Mutating a minibinder against a Niallia DnaA N-terminal domain-containing protein

The target is a DnaA N-terminal domain-containing protein from unclassified Niallia.

Target sequence: MINNPTAESYKPIEKQRIEHALVNKDFIGAITLYKYSSLSKEEFIATVEPILTKNKPNTMNHLQDFVDKEVAASKKTNADILKEDEIWKEVLHLISTQISMPSFETWLKNTTCSIENNLVTVYCENEFQRDWLEERYTSLMLDCLNQVLPGASELTVTIKVSP

Starting binder: SPEEELKRQIEIAKKVLGRHSTQPEPLIRLIELYLQAGQKDSAMKLLNIGLNQFEDNEEAMKRLEKIKAAQ

The two are predicted to dock like this:
């Protein structure tokens, strides 16, 4: 079983970027990084609290209140979903409604993805599957991605064999 | 409709603010849009963050304090 590299490899980097923003007084940037991160609210607060509570307790309170009121509705709970895994599961669900079940199970069901900016990397098991996905399913993947992520800039799909 | 257009402008302003978080103008624009939409609570929450973030920016603080005083 190949692990989803985006879920486990993103959290240390996401925390570091948030910490950097906080140290530079970019509180709005820190909130934005949290909004699009894989972090739960509890993980975000745990990252923020050591930096702000002693030196800027009013800022800590305002930041927590803003996150609770303005961001939480757009984020899924940590217990429910990893961000990229949930997006890709929804895309796969949409694809499954538009092709035969044997085709879906043969070519798409076992795929995972990572999303970096506007680049969606879809991981598959072998070069034969990669070539088939590139030839036959790129347009469908893009169509379904655009339905799940309306308002994203132009997305690019690339397909790679998992390590 | 004017209400739907205002909601759309708010969503665009949120994206602009996220991309340019260190600039005071996108923040002030979003605060003004929230006030225009009657969302005073959202505007004041964002303003409070802005007052902390831009505390060393004299021009930005003057504008933010003026908005706060008008409420």
């Amino acid at each position: 079983m190949i692990n989803n590299p985006t879920a486990e490899s993103y959290k240390p980097i996401e925390k570091q970027r948030i910490e950097h923003a906080l140290v530079n007084k970019d509180f709005i940037g820190a909130i934005t990084l949290y909004k699009y991160s894989s972090l739960s609210k509890e993980e975000f607060i745990a990252t923020v609290e050591p930096i702000l509570t002693k030196n800027k307790p009013n800022t800590m309170n305002h930041l927590q209140d803003f996150v609770d009121k303005e961001v939480a509705a757009s984020k899924k709970t940590n217990a429910d979903i990893l961000k990229e895994d949930e997006i890709w599961k929804e895309v796969l669900h949409l694809i499954s409604t538009q092709i035969s079940m044997p085709s879906f199970e043969t070519w798409l069901k076992n795929t995972t993805c990572s999303i970096e900016n506007n680049l969606v990397t879809v991981y598959c098991e072998n070069e034969f599957q990669r070539d088939w996905l590139e030839e036959r399913y790129t347009s469908l993947m893009l169509d379904c991605l655009n339905q799940v992520l309306p308002g994203a800039s132009e997305l690019t799909v690339t397909i790679k064999v998992s390590p | 409709s004017p209400e739907e257009e205002l909601k759309r402008q708010i969503e665009i302003a949120k994206k602009v603010l996220g991309r340019h978080s260190t600039q005071p103008e996108p923040l002030i624009r979003l605060i003004e849009l929230y006030l225009q939409a009657g969302q005073k609570d959202s505007a004041m929450k964002l303003l409070n963050i802005g007052l902390n973030q831009f505390e060393d920016n004299e021009e930005a603080m003057k504008r933010l304090e003026k908005i706060k005083a008008a409420q």

The structures and binding changes described here are all computed predictions, not measurements.

1. Problem: In the starting binder, our first incumbent, Leu27 rests against target Ile28 and Asp56 forms a salt bridge with target Lys25. What happens to predicted binding with Leu27Ala and Asp56Tyr? Solution: It gets weaker, and the incumbent stays. The binder shifts, with Ala27 only grazing Ile28 and Tyr56 only grazing Lys25. Lost hydrophobic contact, the lost charge pair or both could be responsible.

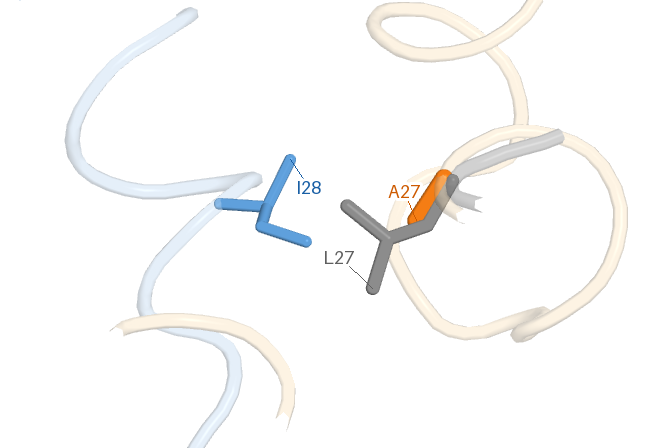
Leu27Ala beside target Ile28, with the old side chain gray, the new one orange and target residues blue. Throughout, dashed lines are the polar contacts of just the one model drawn; some don't hold up in repeat predictions, and the text doesn't count them.

2. Problem: Binder Tyr34, in helix 2, has no steady target contact, while Lys45, in helix 3, touches target Lys69 and pairs with Asp65. Are Tyr34Phe and Lys45Asp predicted to harm or help the complex? Solution: They help, and this design becomes the incumbent. In a shifted pose, Phe34 meets target Phe66 and Glu70, and binder Lys14 also reaches Glu70. Asp45 touches Phe66, hydrogen-bonds to His62 and forms a salt bridge with Lys69. These gains probably outweigh its closeness to negative Asp65, though neither mutation can be credited alone.

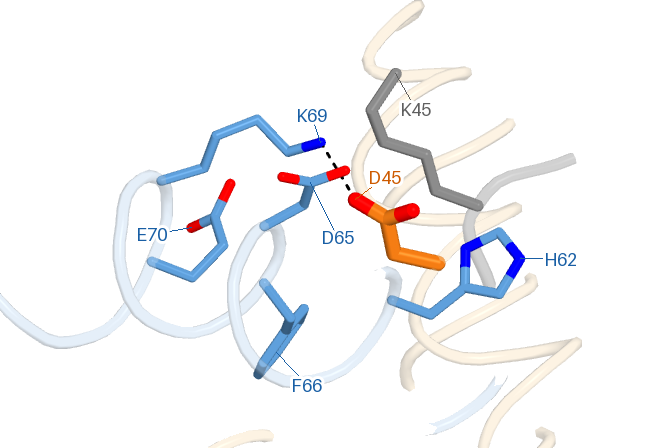
Lys45Asp with target His62, Asp65, Phe66, Lys69 and Glu70.

3. Problem: Binder Leu27 and Leu46 lie against target Ile28 and Phe66, respectively. Is predicted binding diminished in the Leu27Trp, Leu46Ile variant? Solution: Yes, greatly, so the incumbent stays. The model cannot place this binder reliably, leaving no contacts to interpret. Tryptophan's bulk or isoleucine's branching near the backbone may fit poorly between the helices.

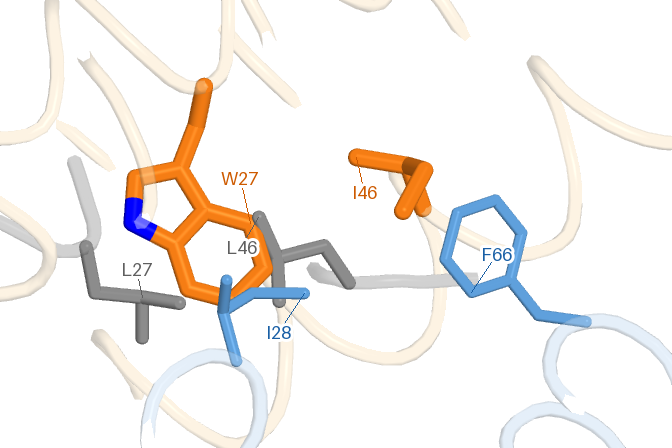
Leu46Ile and Leu27Trp with target Ile28 and Phe66.

4. Problem: With the same binder leucines against target Ile28 and Phe66, what happens to predicted binding if we choose Leu27Met and Leu46Lys? Solution: It gets much weaker, and both are dropped. The new residues keep those partners, but binder Phe34 leaves Phe66 and Lys14 loosens its hold on target Glu70. A charge beside the hydrophobic patch may be costly, although methionine could share the blame.

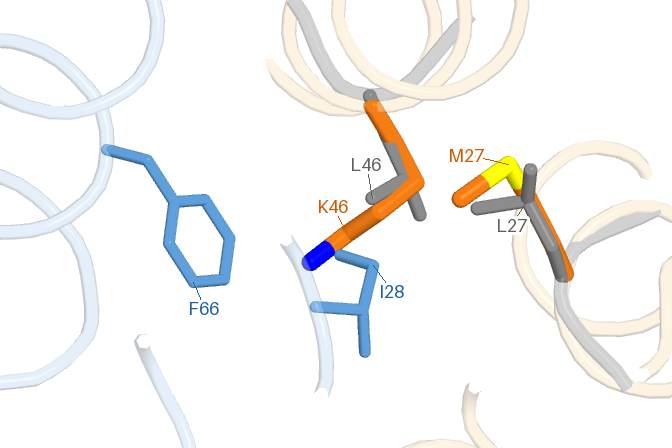
Leu46Lys and Leu27Met with target Ile28 and Phe66, the old binder laid onto the new pose.

5. Problem: Binder Lys15 has no steady target contact, while loop residue Ser21 hydrogen-bonds to target Asp26 and touches Ile28. Are Lys15Arg and Ser21Asp predicted to be harmful or helpful? Solution: Neither; they are roughly neutral, and the incumbent stays. Arg15 also finds no steady partner. Asp21 loses the hydrogen bond and sits near the like charge of Asp26, but touches that residue, Ile28 and Gly29. The serine's bond appears dispensable.

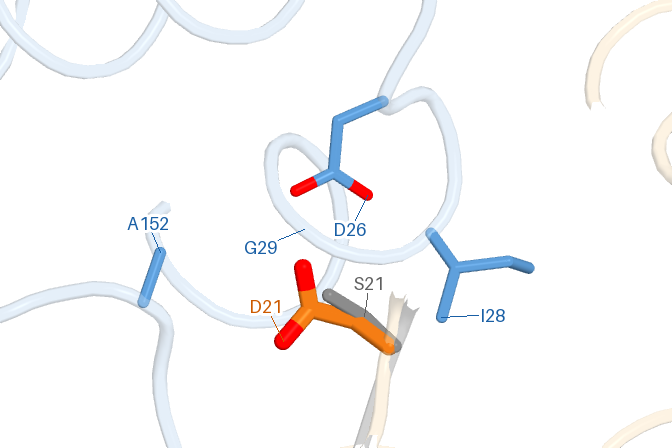
Ser21Asp with target Asp26, Ile28 and Gly29, the old binder laid onto the new pose.

6. Problem: Binder Asn52 touches target Phe27 and hydrogen-bonds to Lys56 and Thr59, while Glu55 pairs with target Lys25. Is predicted binding diminished by Asn52Thr and Glu55Pro? Solution: No, it is about the same, and neither is kept. Thr52 still touches Phe27 and Lys56 and bonds to Thr59, whereas Pro55 hardly reaches Lys25. Threonine seems an adequate polar substitute, and the loop's salt bridge may add little.

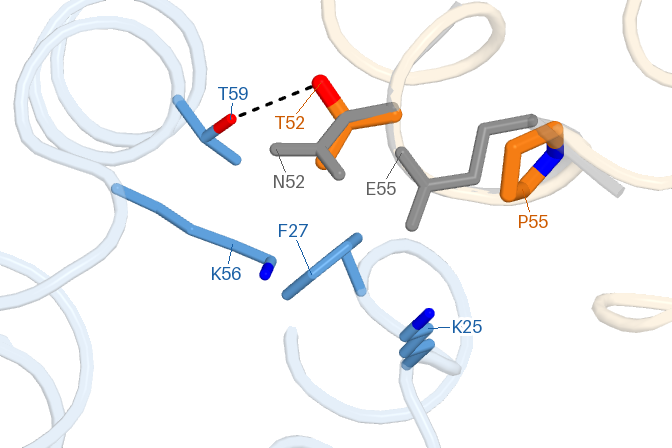
Asn52Thr and Glu55Pro with target Lys25, Phe27, Lys56 and Thr59, the old binder laid onto the new pose.

7. Problem: Binder Asp41 brushes target Lys69, while Asp45 pairs with that lysine and hydrogen-bonds to His62. What happens to predicted binding with Asp41Leu and Asp45Gln? Solution: It gets weaker, so the incumbent stays. Leu41 leans on Lys69 and Gln45 on target Asp65 and Phe66, but the salt bridge and the His62 bond are gone. Binder Lys14 and Gln39 also lose contacts with target Glu70. Removing negative charge around Lys69 is a plausible cause.

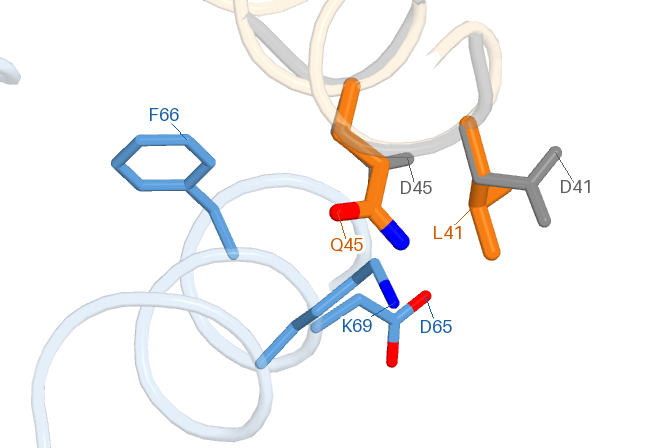
Asp45Gln and Asp41Leu with target Asp65, Phe66 and Lys69, the old binder laid onto the new pose.

8. Problem: Binder Ile49 nestles among target Phe27, Ile28, His62 and Leu63, and Asn52 hydrogen-bonds to Lys56 and Thr59. Are Ile49Ser and Asn52Leu predicted to harm or help the complex? Solution: They are very harmful, and both are dropped. No dependable bound arrangement emerges. Serine would leave a largely hydrophobic hollow underfilled, and leucine cannot make asparagine's side-chain hydrogen bonds, so either could contribute.

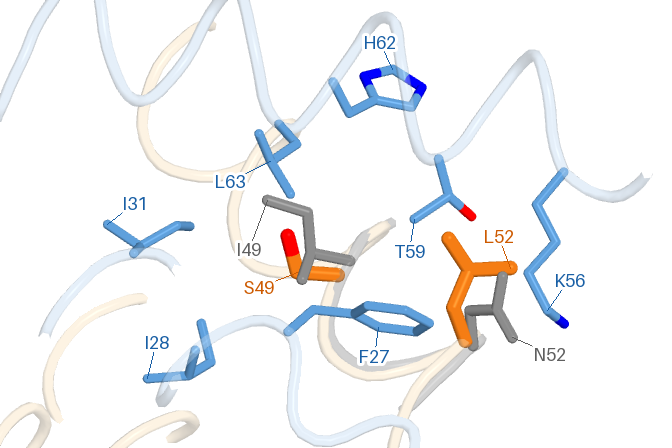
Ile49Ser and Asn52Leu with target Phe27, Ile28, Lys56, Thr59, His62 and Leu63, the variant laid onto the earlier design's pose.

9. Problem: In binder helix 3, Leu46 contacts target Phe66 and Asn48 contacts His62. Is predicted binding diminished in the Leu46Phe, Asn48Pro variant? Solution: Yes, sharply, and the incumbent stays. Both positions keep their partners, while binder Lys14 loses target Glu70. The local contacts do not explain so large a drop. Proline may distort the helix, or phenylalanine may crowd a space suited to leucine.

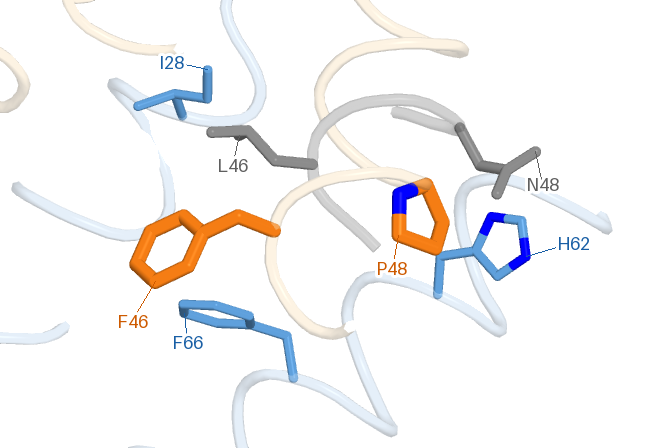
Leu46Phe and Asn48Pro with target Ile28, His62 and Phe66.

10. Problem: Binder Leu17, in helix 1, and Ser21 both touch target Ile28, and the serine bonds to Asp26. What happens to predicted binding with Leu17Val and Ser21Ala? Solution: It is roughly unchanged, and neither is kept. Val17 only skims Ile28, while Ala21 stays against it without the hydrogen bond. As in design 5, this edge of the interface seems forgiving.

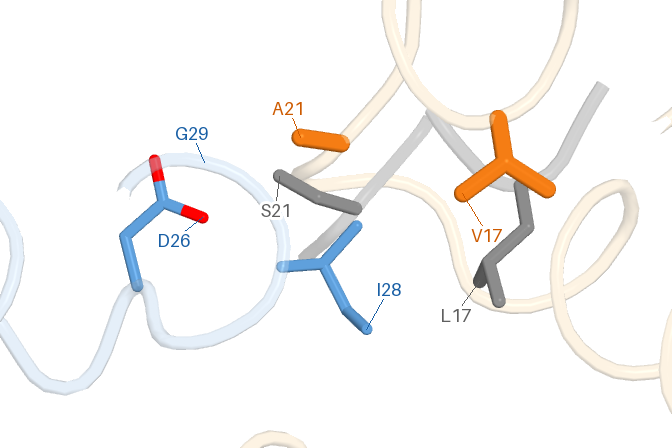
Ser21Ala and Leu17Val with target Asp26, Ile28 and Gly29.

11. Problem: Binder Phe34 touches target Phe66 and Glu70. Binder Gln53 lies along target Lys25 to Ile28, hydrogen-bonding to Asp26 and to the backbone of Phe27 and Ile28. Are Phe34Ile and Gln53Leu predicted to be harmful or helpful? Solution: Very harmful, so the incumbent stays. The binder's placement becomes too uncertain to read. Leucine cannot reproduce glutamine's hydrogen bonds, which probably anchor the binder, and losing the ring at position 34 may add to the cost.

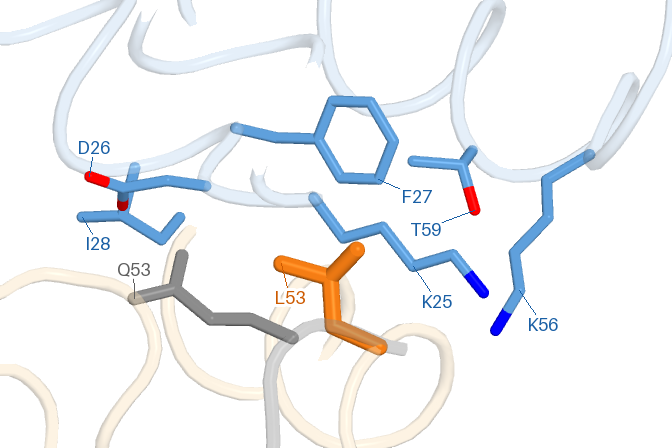
Gln53Leu with target Lys25, Asp26, Phe27 and Ile28.

12. Problem: Binder loop residue Gln39 hydrogen-bonds to target Glu70, and Asn52 to target Lys56 and Thr59. Is predicted binding diminished by Gln39Lys and Asn52Glu? Solution: No, it is enhanced, and this design becomes the incumbent. Lys39 forms a salt bridge with Glu70. Glu52 forms one with Lys56 and stays against target Phe27, though it gives up the Thr59 bond. Matching charges at opposite ends of the interface probably helps, but the separate contributions are unknown.

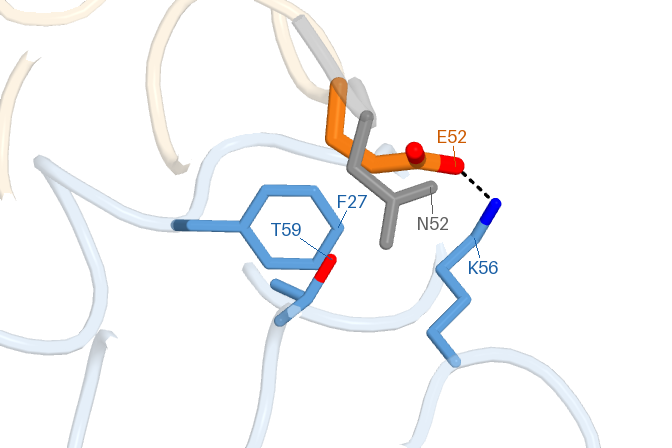
Asn52Glu with target Phe27, Lys56 and Thr59.

13. Problem: Binder Leu17 touches target Ile28, and Gln53 hydrogen-bonds to Asp26 and the backbone of Phe27 and Ile28. What happens to predicted binding with Leu17Gln and Gln53Phe? Solution: It gets weaker, and both are dropped. The binder shifts, and its Lys14 leaves target Glu70. Gln17 still touches Ile28, while Phe53 lies against target Lys25, Phe27, Leu52, Lys56 and Thr59, bonding to Lys25 through its own backbone. Together with design 11, this suggests that hydrophobic contact is a poor replacement for glutamine's hydrogen bonds.

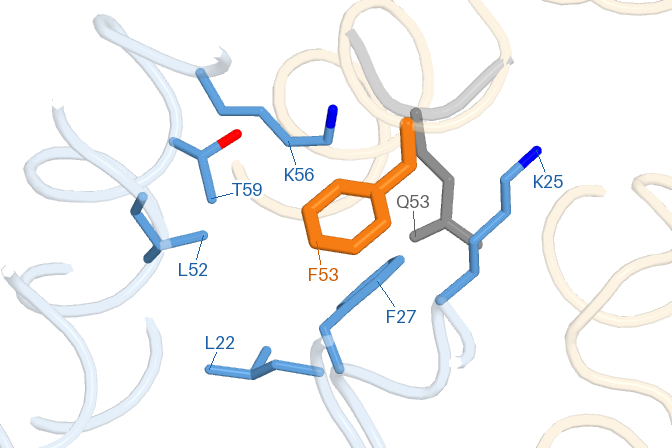
Gln53Phe with target Lys25, Phe27, Leu52, Lys56 and Thr59, the old binder laid onto the new pose.

14. Problem: Binder Ser42 hydrogen-bonds to target Glu70, and Asp45 engages His62 and Lys69. Are Ser42Met and Asp45Ile predicted to harm or help the complex? Solution: They harm it, so the incumbent stays. In a shifted pose, both new side chains touch target Phe66 and Lys69, but the old polar bonds vanish. Binder Phe34 also leaves Phe66, and Lys39 loses its salt bridge to Glu70. This charged part of the target seems to prefer polar partners at these positions.

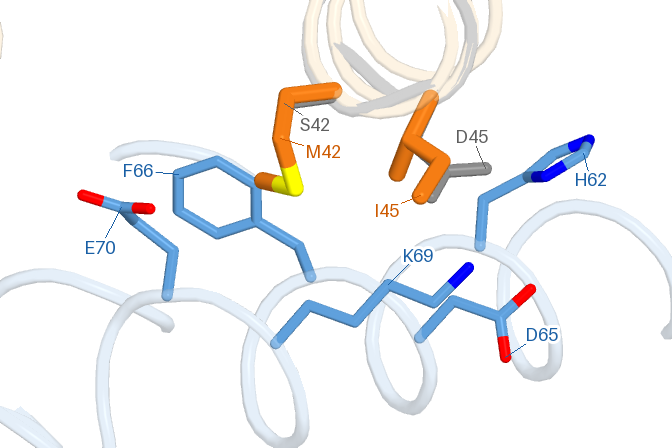
Asp45Ile and Ser42Met with target His62, Asp65, Phe66, Lys69 and Glu70, the old binder laid onto the new pose.

15. Problem: Binder Phe34 sits against target Phe66 and Glu70, and Ser42 bonds to Glu70. Is predicted binding diminished in the Phe34Lys, Ser42Tyr variant? Solution: Yes, and neither mutation is kept. Lys34 makes no lasting target contact. Tyr42 takes over the ring's partners but lacks the serine's hydrogen bond, and binder Lys14 loses Glu70. A ring at position 42 apparently cannot make up for these losses.

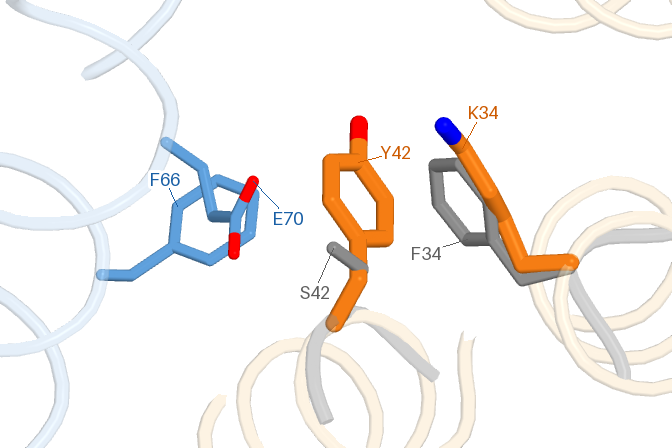
Ser42Tyr and Phe34Lys with target Phe66 and Glu70.

16. Problem: Binder Lys14 forms a salt bridge with target Glu70 and bonds to its backbone, while Leu27 touches target Ile28. What happens to predicted binding with Lys14Ile and Leu27Val? Solution: Very little, and the incumbent stays. Ile14 meets target Lys35 instead, Val27 keeps Ile28, and binder Ser42 and Leu46 gain contact with Phe66 and Ile28, respectively. The new packing may compensate. Lys14's bonds thus look replaceable, and their loss in other designs may be a symptom rather than a cause.

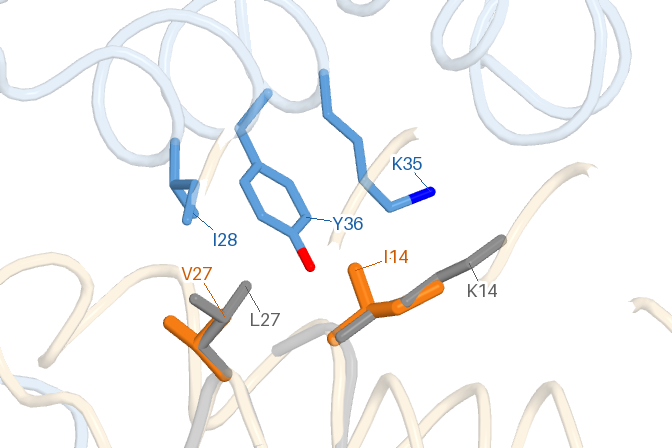
Lys14Ile and Leu27Val with target Ile28, Lys35 and Tyr36, the old binder laid onto the new pose.

The best overall is design 12, carrying Tyr34Phe, Gln39Lys, Lys45Asp and Asn52Glu. Its interface is modelled with confidence, and its predicted binding is far better than the starting binder's.

Final binder: SPEEELKRQIEIAKKVLGRHSTQPEPLIRLIELFLQAGKKDSAMDLLNIGLEQFEDNEEAMKRLEKIKAAQ

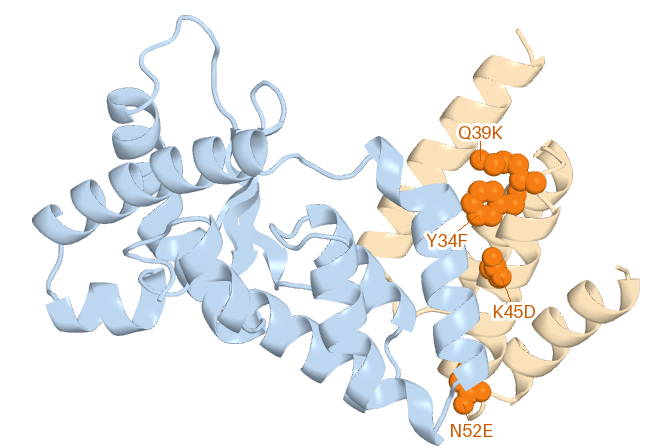
The whole final complex, with the target pale blue, the binder pale orange and side chains that differ from the start as orange spheres.

The predictions favor a hydrophobic center flanked by matched polar groups, although the paired mutations make each position's role an inference. At the center, binder Ile49 fits among target Phe27, Ile28, His62 and Leu63, Leu46 and Phe34 cover Phe66, and leucine or valine at 27 meets Ile28. On one flank, binder Gln53 bonds to target Asp26 and the backbone after it, and Glu52 pairs with Lys56. On the other, binder Asp45 engages target His62 and Lys69, while Lys39 and the small, polar Ser42 meet Glu70. Binder positions 14, 15, 17, 21 and 55 appear more tolerant.

The predictions argue against replacing Leu46 or Phe34, putting a small polar residue at 49, trading the polar groups at 42, 45, 52 or 53 for hydrophobic bulk, and placing proline within helix 3.